A lysine on a loop, with a phenylalanine close by on the neighbouring helix, marks the site this antibody Fv addresses. The target is a bifunctional inhibitor/plant lipid transfer protein/seed storage helical domain-containing protein from Oryza brachyantha, possibly a single domain of it. All structures here are modelled, so every effect on binding is a prediction, not a measurement.

Target sequence: MIGECKKYEGWPAEPKVEPSEACCAVWQRANIPCLCAGVTEEKEKVWCMEKVVYVAKFCKKPLQPGYQCGSYTVPPVLGQ

Starting Fv: VH: QVQLQQSGPELVRPGVSVKISCKGSGYTFTSYHMHWVKQSHAESLEWIGVIYPRRGVANYNQKFKDKATMTVDISSSTAYLELARLTSEDSAIYYCARESIDINALDYWGQGTLVTVSS VL: DIVMTQTPKFLLVSAGDKVTITCKASQSIDFLLTWYQQKPGQSPKLLIYYASNRYTGVPDRFTGSGYGTDFTFTISTVQAEDLAVYFCQQDTYLTSTFGGGTKVEIK

Numbering runs sequentially along each chain, without an antibody numbering scheme. Binder residues are labelled heavy or light. At the start, the target's lysine, K60, forms salt bridges with heavy E99 and light D91, and its F58 lies against heavy H33 and I101. The heavy chain also reaches target E18 and K57, while the light chain covers the loop around target P62 and the helical patch at C24 and Q28. Each variant is built on the best design so far, the incumbent, and compared with it.

## Variant 1: heavy 54 and light 31

With heavy R54Y + light F31K, the modelled interface deteriorates sharply. No reliable pose emerges, so only the old contacts can be read. Heavy R54, in CDR-H2, lies against target E18 and forms a salt bridge with it, which a neutral tyrosine cannot do. Light F31, in CDR-L1, rests on target P62 and Q64, where lysine would replace a flat nonpolar ring with a flexible, charged chain. Either change could be responsible, and neither is kept.

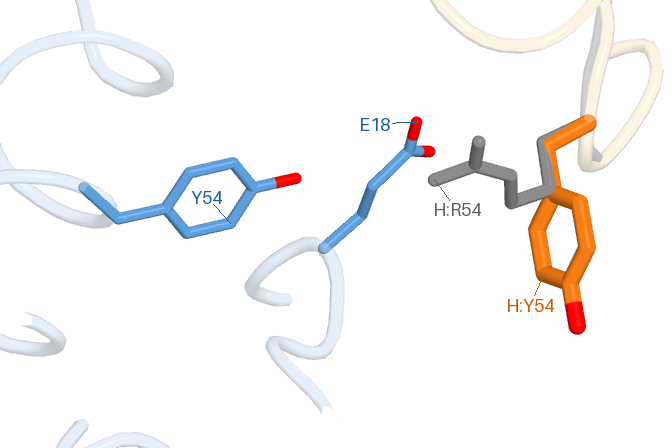
Heavy R54Y near target E18 and Y54, with the variant laid onto the earlier design's pose; in close-ups the old side chain is gray, the new one orange and target residues blue. Dashes in these pictures mark polar contacts in a single prediction; the text follows the consensus of the predictions, so the two can differ.

## Variant 2: heavy 55 and 102

Heavy R55Y + D102Y makes the modelled interface deteriorate severely, again without a dependable pose. In the incumbent, heavy R55 of CDR-H2 pairs with target E18, and heavy D102 of CDR-H3 with target K57. Tyrosines remove both charges and add bulky rings. Lost charge complementarity is a likely cause, though the two mutations cannot be judged separately. The starting design stays.

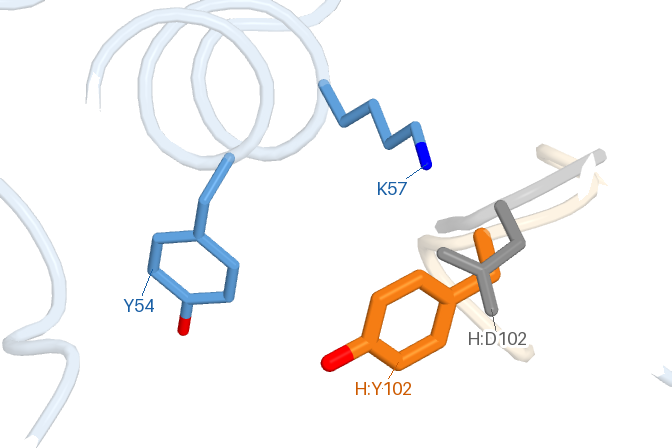
Heavy D102Y with target Y54 and K57.

## Variant 3: heavy 33 and 52

The modelled interface improves with heavy H33R + Y52R. Heavy H33, in CDR-H1, simply lies against target F58; arginine keeps that contact and adds a hydrogen bond to the F58 backbone, although its charge comes close to the like charge of target K60. Heavy Y52, in CDR-H2, has no consistent contact, whereas R52 forms a salt bridge with target E18 and also meets F58.

Elsewhere, light Y93 gains contact with target C59 and K60 but loses its hydrogen bond to the E21 backbone, and heavy R54 packs less against E18. Heavy N104 moves its hydrogen bond from target K60 to the K57 backbone. The arginines' new polar contacts plausibly outweigh the losses, but the credit belongs to the pair. Both enter the incumbent.

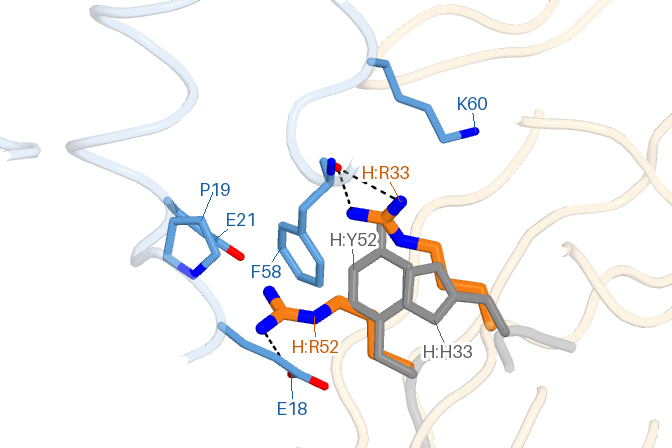
Heavy H33R + Y52R among target E18, P19, E21, F58 and K60.

## Variant 4: light 32

Light L32I leaves the modelled interface essentially unchanged. This CDR-L1 leucine touches target K60 and P62, and isoleucine retains only P62. Light D91 picks up packing against K60 and light Y50 against target V77, while heavy N104 loses its bond to the K57 backbone. Either nonpolar isomer seems able to cover the proline. With no clear gain, leucine stays.

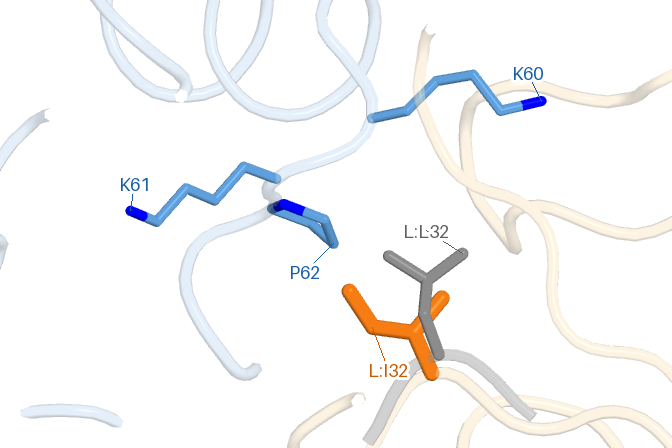
Light L32I beside target K60, K61 and P62.

## Variant 5: light 50 and 93

Under light Y50L + Y93R, the modelled interface deteriorates. Light Y50, in CDR-L2, lies across target P62 and P65; leucine leaves both and only grazes V77. Light Y93, in CDR-L3, covers target C24, Q28, C59 and K60. Arginine keeps C24 and Q28 and adds a salt bridge to target E21, but gives up the rest. Aromatic rings stack well on prolines and cover broad surfaces, and the new charge pair apparently does not repay the lost packing. Both tyrosines remain.

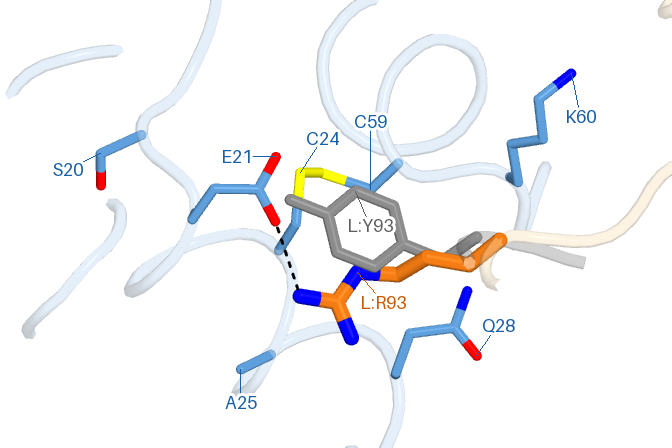
Light Y93R with target S20, E21, C24, A25, Q28, C59 and K60.

## Variant 6: light 92

Light T92G improves the modelled interface. Threonine and glycine alike make only marginal contact with target K60, so the position's own contacts do not explain the gain. The differences lie elsewhere: heavy N104 returns from the target K57 backbone to K60, heavy R54 packs against E18 again, and light Y50 reaches V77. Glycine has no side chain and allows more backbone conformations, which may let CDR-L3 settle better beside the lysine. The mutation is carried forward.

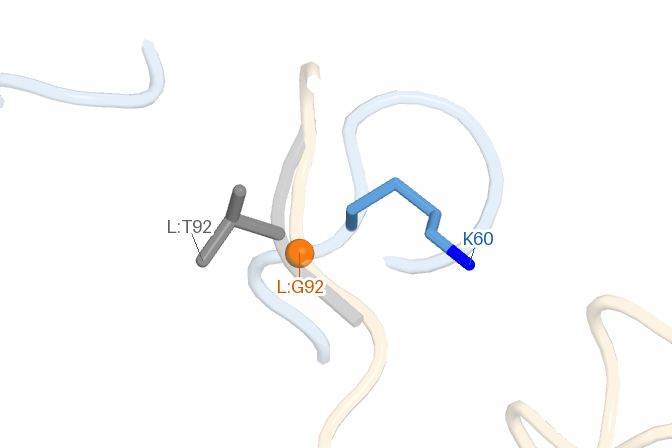
Light T92G next to target K60.

## Variant 7: light 96

The modelled interface deteriorates with light S96A. Neither residue has a lasting contact with the target, and the only change in contacts is that heavy N104 switches from target K60 to the K57 backbone. That switch also accompanies the improvement in variant 3, so it is a weak explanation. The serine hydroxyl may help hold CDR-L3 in shape, and the incumbent keeps it.

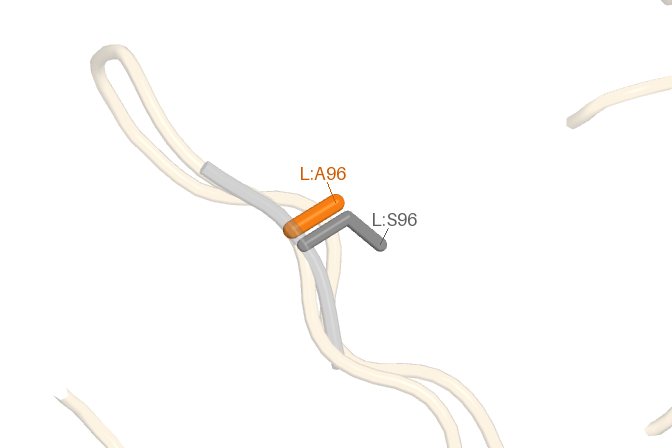
Light S96A, with no target residue near enough to be drawn.

## Variant 8: light 50 and 93

Light Y50R + Y93K causes the modelled interface to deteriorate greatly, and the complex has no trustworthy pose. The incumbent's light Y50 covers target P62, P65 and V77, and light Y93 covers C24, Q28, C59 and K60. Flexible cations are probably poor substitutes on these largely uncharged surfaces, especially with the target's own lysines nearby. The pair is dropped.

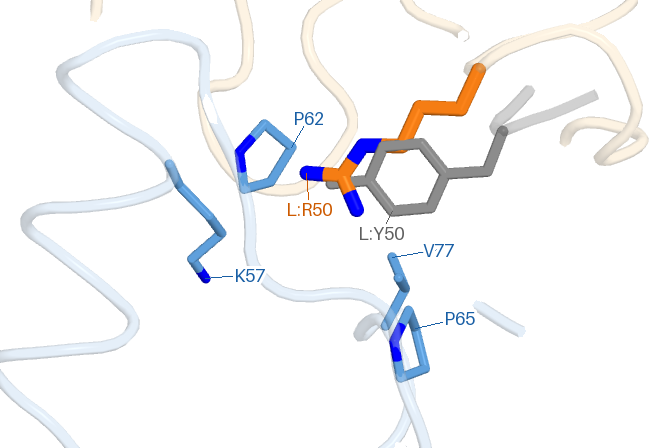
Light Y50R with target K57, P62, P65 and V77.

## Variant 9: light 50 and 93

With light Y50R + Y93S, the modelled interface also deteriorates by a wide margin. This time there is a pose to inspect. Light R50 keeps target P62 but loses P65 and V77, and the small light S93 keeps Q28 and K60 but loses C24 and C59. The effects reach the other chain, where heavy I101 comes away from target K57 and F58 and heavy N104 leaves K60 for the K57 backbone. The rings may help seat the whole Fv, though their separate shares are unknown because they always change together. The incumbent stands.

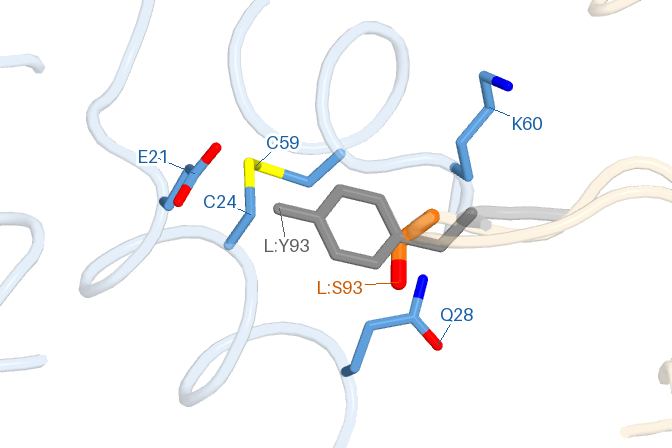
Light Y93S with target E21, C24, Q28, C59 and K60.

## Variant 10: light 55 and 56

Light Y55F + T56Y has no appreciable effect on the modelled interface. Both positions sit in CDR-L2, by the target's C-terminal Q80. Light 55 only brushes that residue, with or without its hydroxyl. Light T56 hydrogen-bonds to the Q80 backbone, and tyrosine trades this for a glancing contact, while framework residue light Y49 loses target V77. Contacts at this edge seem to count for little, perhaps because a chain end is mobile. Neither mutation is adopted.

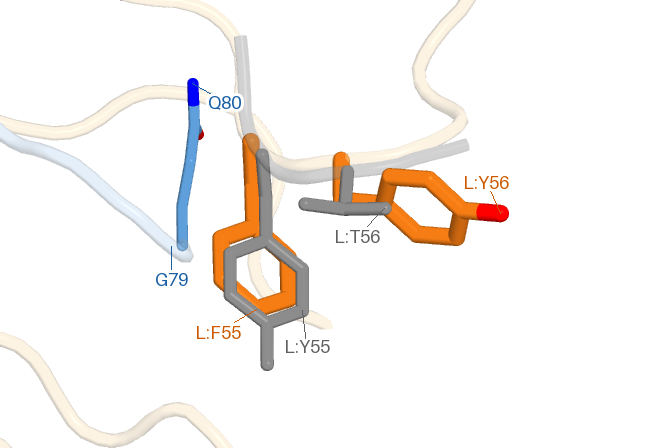
Light Y55F + T56Y near target G79 and Q80.

## Variant 11: heavy 99 and light 92

Heavy E99K + light G92Q makes the modelled interface deteriorate drastically, leaving no credible pose. Heavy E99, in CDR-H3, forms a salt bridge with target K60. Lysine would turn that attraction into repulsion, in a spot already close to heavy R33. Glutamine meanwhile puts bulk back at light 92, where removing it helped. The charge reversal is the more obvious suspect, but it is not tested alone. Both mutations are discarded.

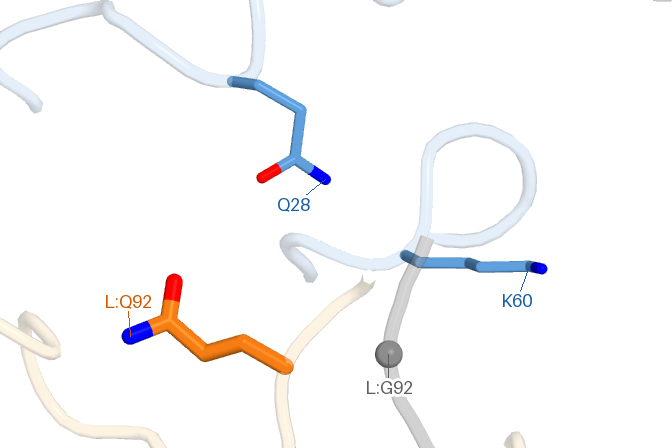
Light G92Q beside target Q28 and K60.

## Variant 12: heavy 33 and 101

Although heavy R33K + I101V is a conservative pair, the modelled interface deteriorates. Heavy K33 keeps arginine's packing and backbone hydrogen bond at target F58, and is still near K60. Heavy V101, in CDR-H3, touches target Y54, K57 and F58 just as isoleucine does.

The differences appear in other residues. Heavy D102 exchanges its salt bridge with target K57 for a backbone hydrogen bond, heavy N104 shifts from K60 to the K57 backbone, and heavy R54 loses packing on E18, while light F31 gains target P65. Slightly smaller side chains may change how the loops sit against the helix. The incumbent retains R33 and I101.

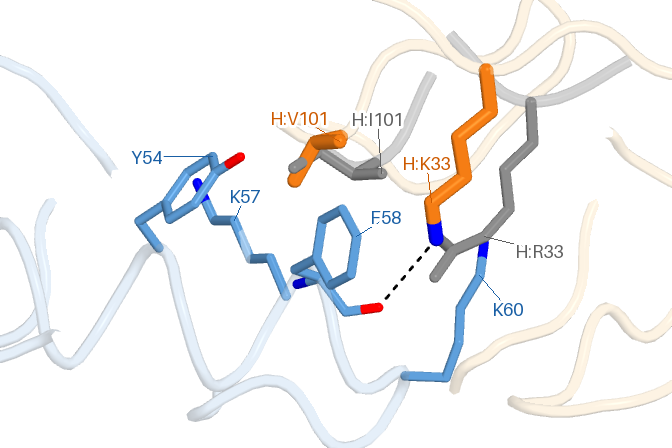
Heavy R33K + I101V with target Y54, K57, F58 and K60.

## Variant 13: light 31

Light F31L alone makes the modelled interface deteriorate steeply. Phenylalanine spans target P62 and Q64, but leucine holds only Q64. Heavy R54 also loses packing on target E18 and heavy N104 moves from K60 to the K57 backbone; a new contact between light L32 and K60 does not compensate. Being nonpolar is evidently not enough here, and the flat ring against the proline probably matters. That reading also fits the lysine in variant 1. Phenylalanine stays.

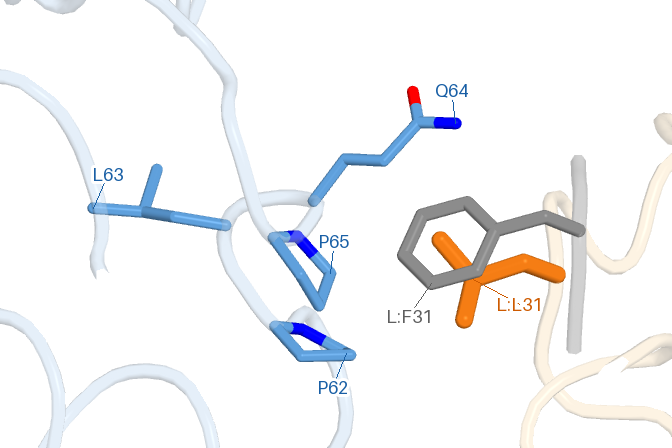
Light F31L against target P62, L63, Q64 and P65.

## Variant 14: heavy 52 and 100

With heavy R52Y + S100N, the modelled interface improves. Heavy 52 returns to its starting tyrosine, which now engages the target: it replaces arginine's salt bridge to E18 with a hydrogen bond and packing, and keeps contact with F58. Heavy R55 gains hydrogen bonds to the target E18 and P19 backbone and also lies against F58, while light Y93 loses K60. Heavy 100, in CDR-H3, has no stable target contact as either serine or asparagine.

Removing one of the clustered CDR-H2 arginines may free the others to fit better, or asparagine may influence the shape of CDR-H3. The variant cannot distinguish these, and both mutations join the incumbent.

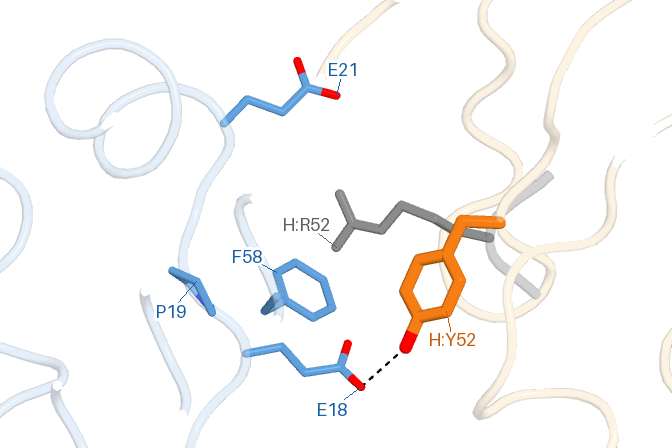
Heavy R52Y with target E18, P19, E21 and F58.

## Variant 15: heavy 33

Heavy R33W makes the modelled interface deteriorate heavily. In the incumbent, heavy R33 lies along target K60 and hydrogen-bonds to the F58 backbone. Tryptophan still touches K60 and removes the like charge, but the hydrogen bond goes, as do the packing of heavy E99 and the hydrogen bond of heavy N104 to K60. A large rigid ring probably crowds the lysine's partners, whereas slender arginine can reach the backbone between them. Arginine is retained.

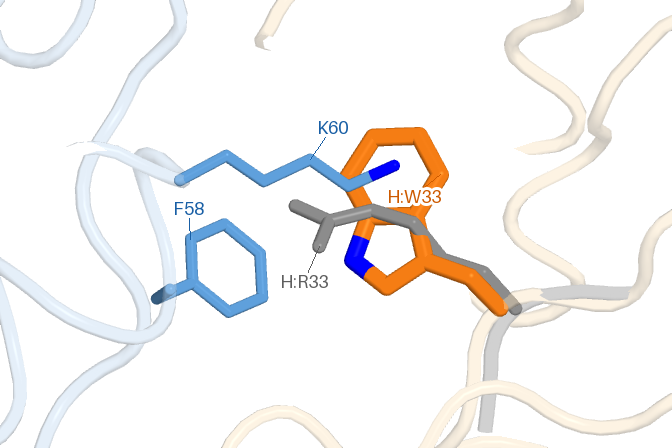
Heavy R33W next to target F58 and K60.

## The resulting design

The best design is variant 14, which differs from the start by heavy H33R + heavy S100N + light T92G. Its modelled interface is confidently placed and greatly improves on the starting one.

Final Fv: VH: QVQLQQSGPELVRPGVSVKISCKGSGYTFTSYRMHWVKQSHAESLEWIGVIYPRRGVANYNQKFKDKATMTVDISSSTAYLELARLTSEDSAIYYCARENIDINALDYWGQGTLVTVSS VL: DIVMTQTPKFLLVSAGDKVTITCKASQSIDFLLTWYQQKPGQSPKLLIYYASNRYTGVPDRFTGSGYGTDFTFTISTVQAEDLAVYFCQQDGYLTSTFGGGTKVEIK

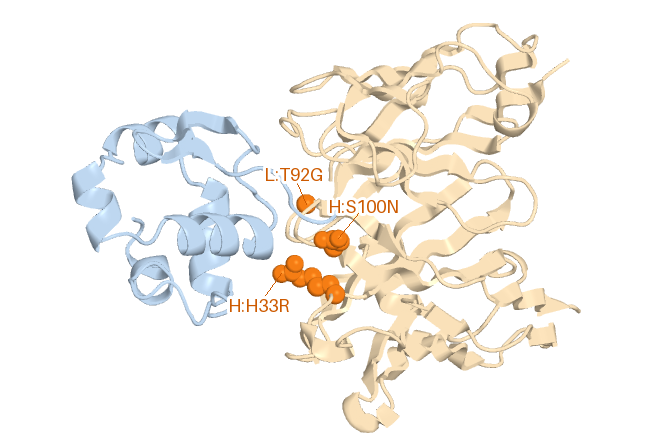
The whole final complex, with the target pale blue, the binder pale orange and side chains that differ from the start as orange spheres.

## What the target wants

The predictions favor acidic partners for the target's lysines: heavy E99 and light D91 at K60, with heavy N104 as a hydrogen-bond partner, and heavy D102 at K57. Around target F58, they favor arginine at heavy 33 to reach the backbone and isoleucine at heavy 101 to cover the helix. Target E18 is best served by heavy Y52, R54 and R55 together, although several of these heavy-chain preferences rest on paired mutations.

On the light chain, the predictions favor aromatic rings: F31 and Y50 over the proline-rich target loop, and Y93 over C24, Q28 and C59. Light G92 and S96 are preferred despite little or no direct contact, while light 32, 55 and 56 tolerate the changes tried. The changes to avoid are swapping those rings for smaller or charged side chains, removing or reversing the charges that face target E18, K57 and K60 at heavy 54, 55, 99 and 102, and adding bulk beside K60.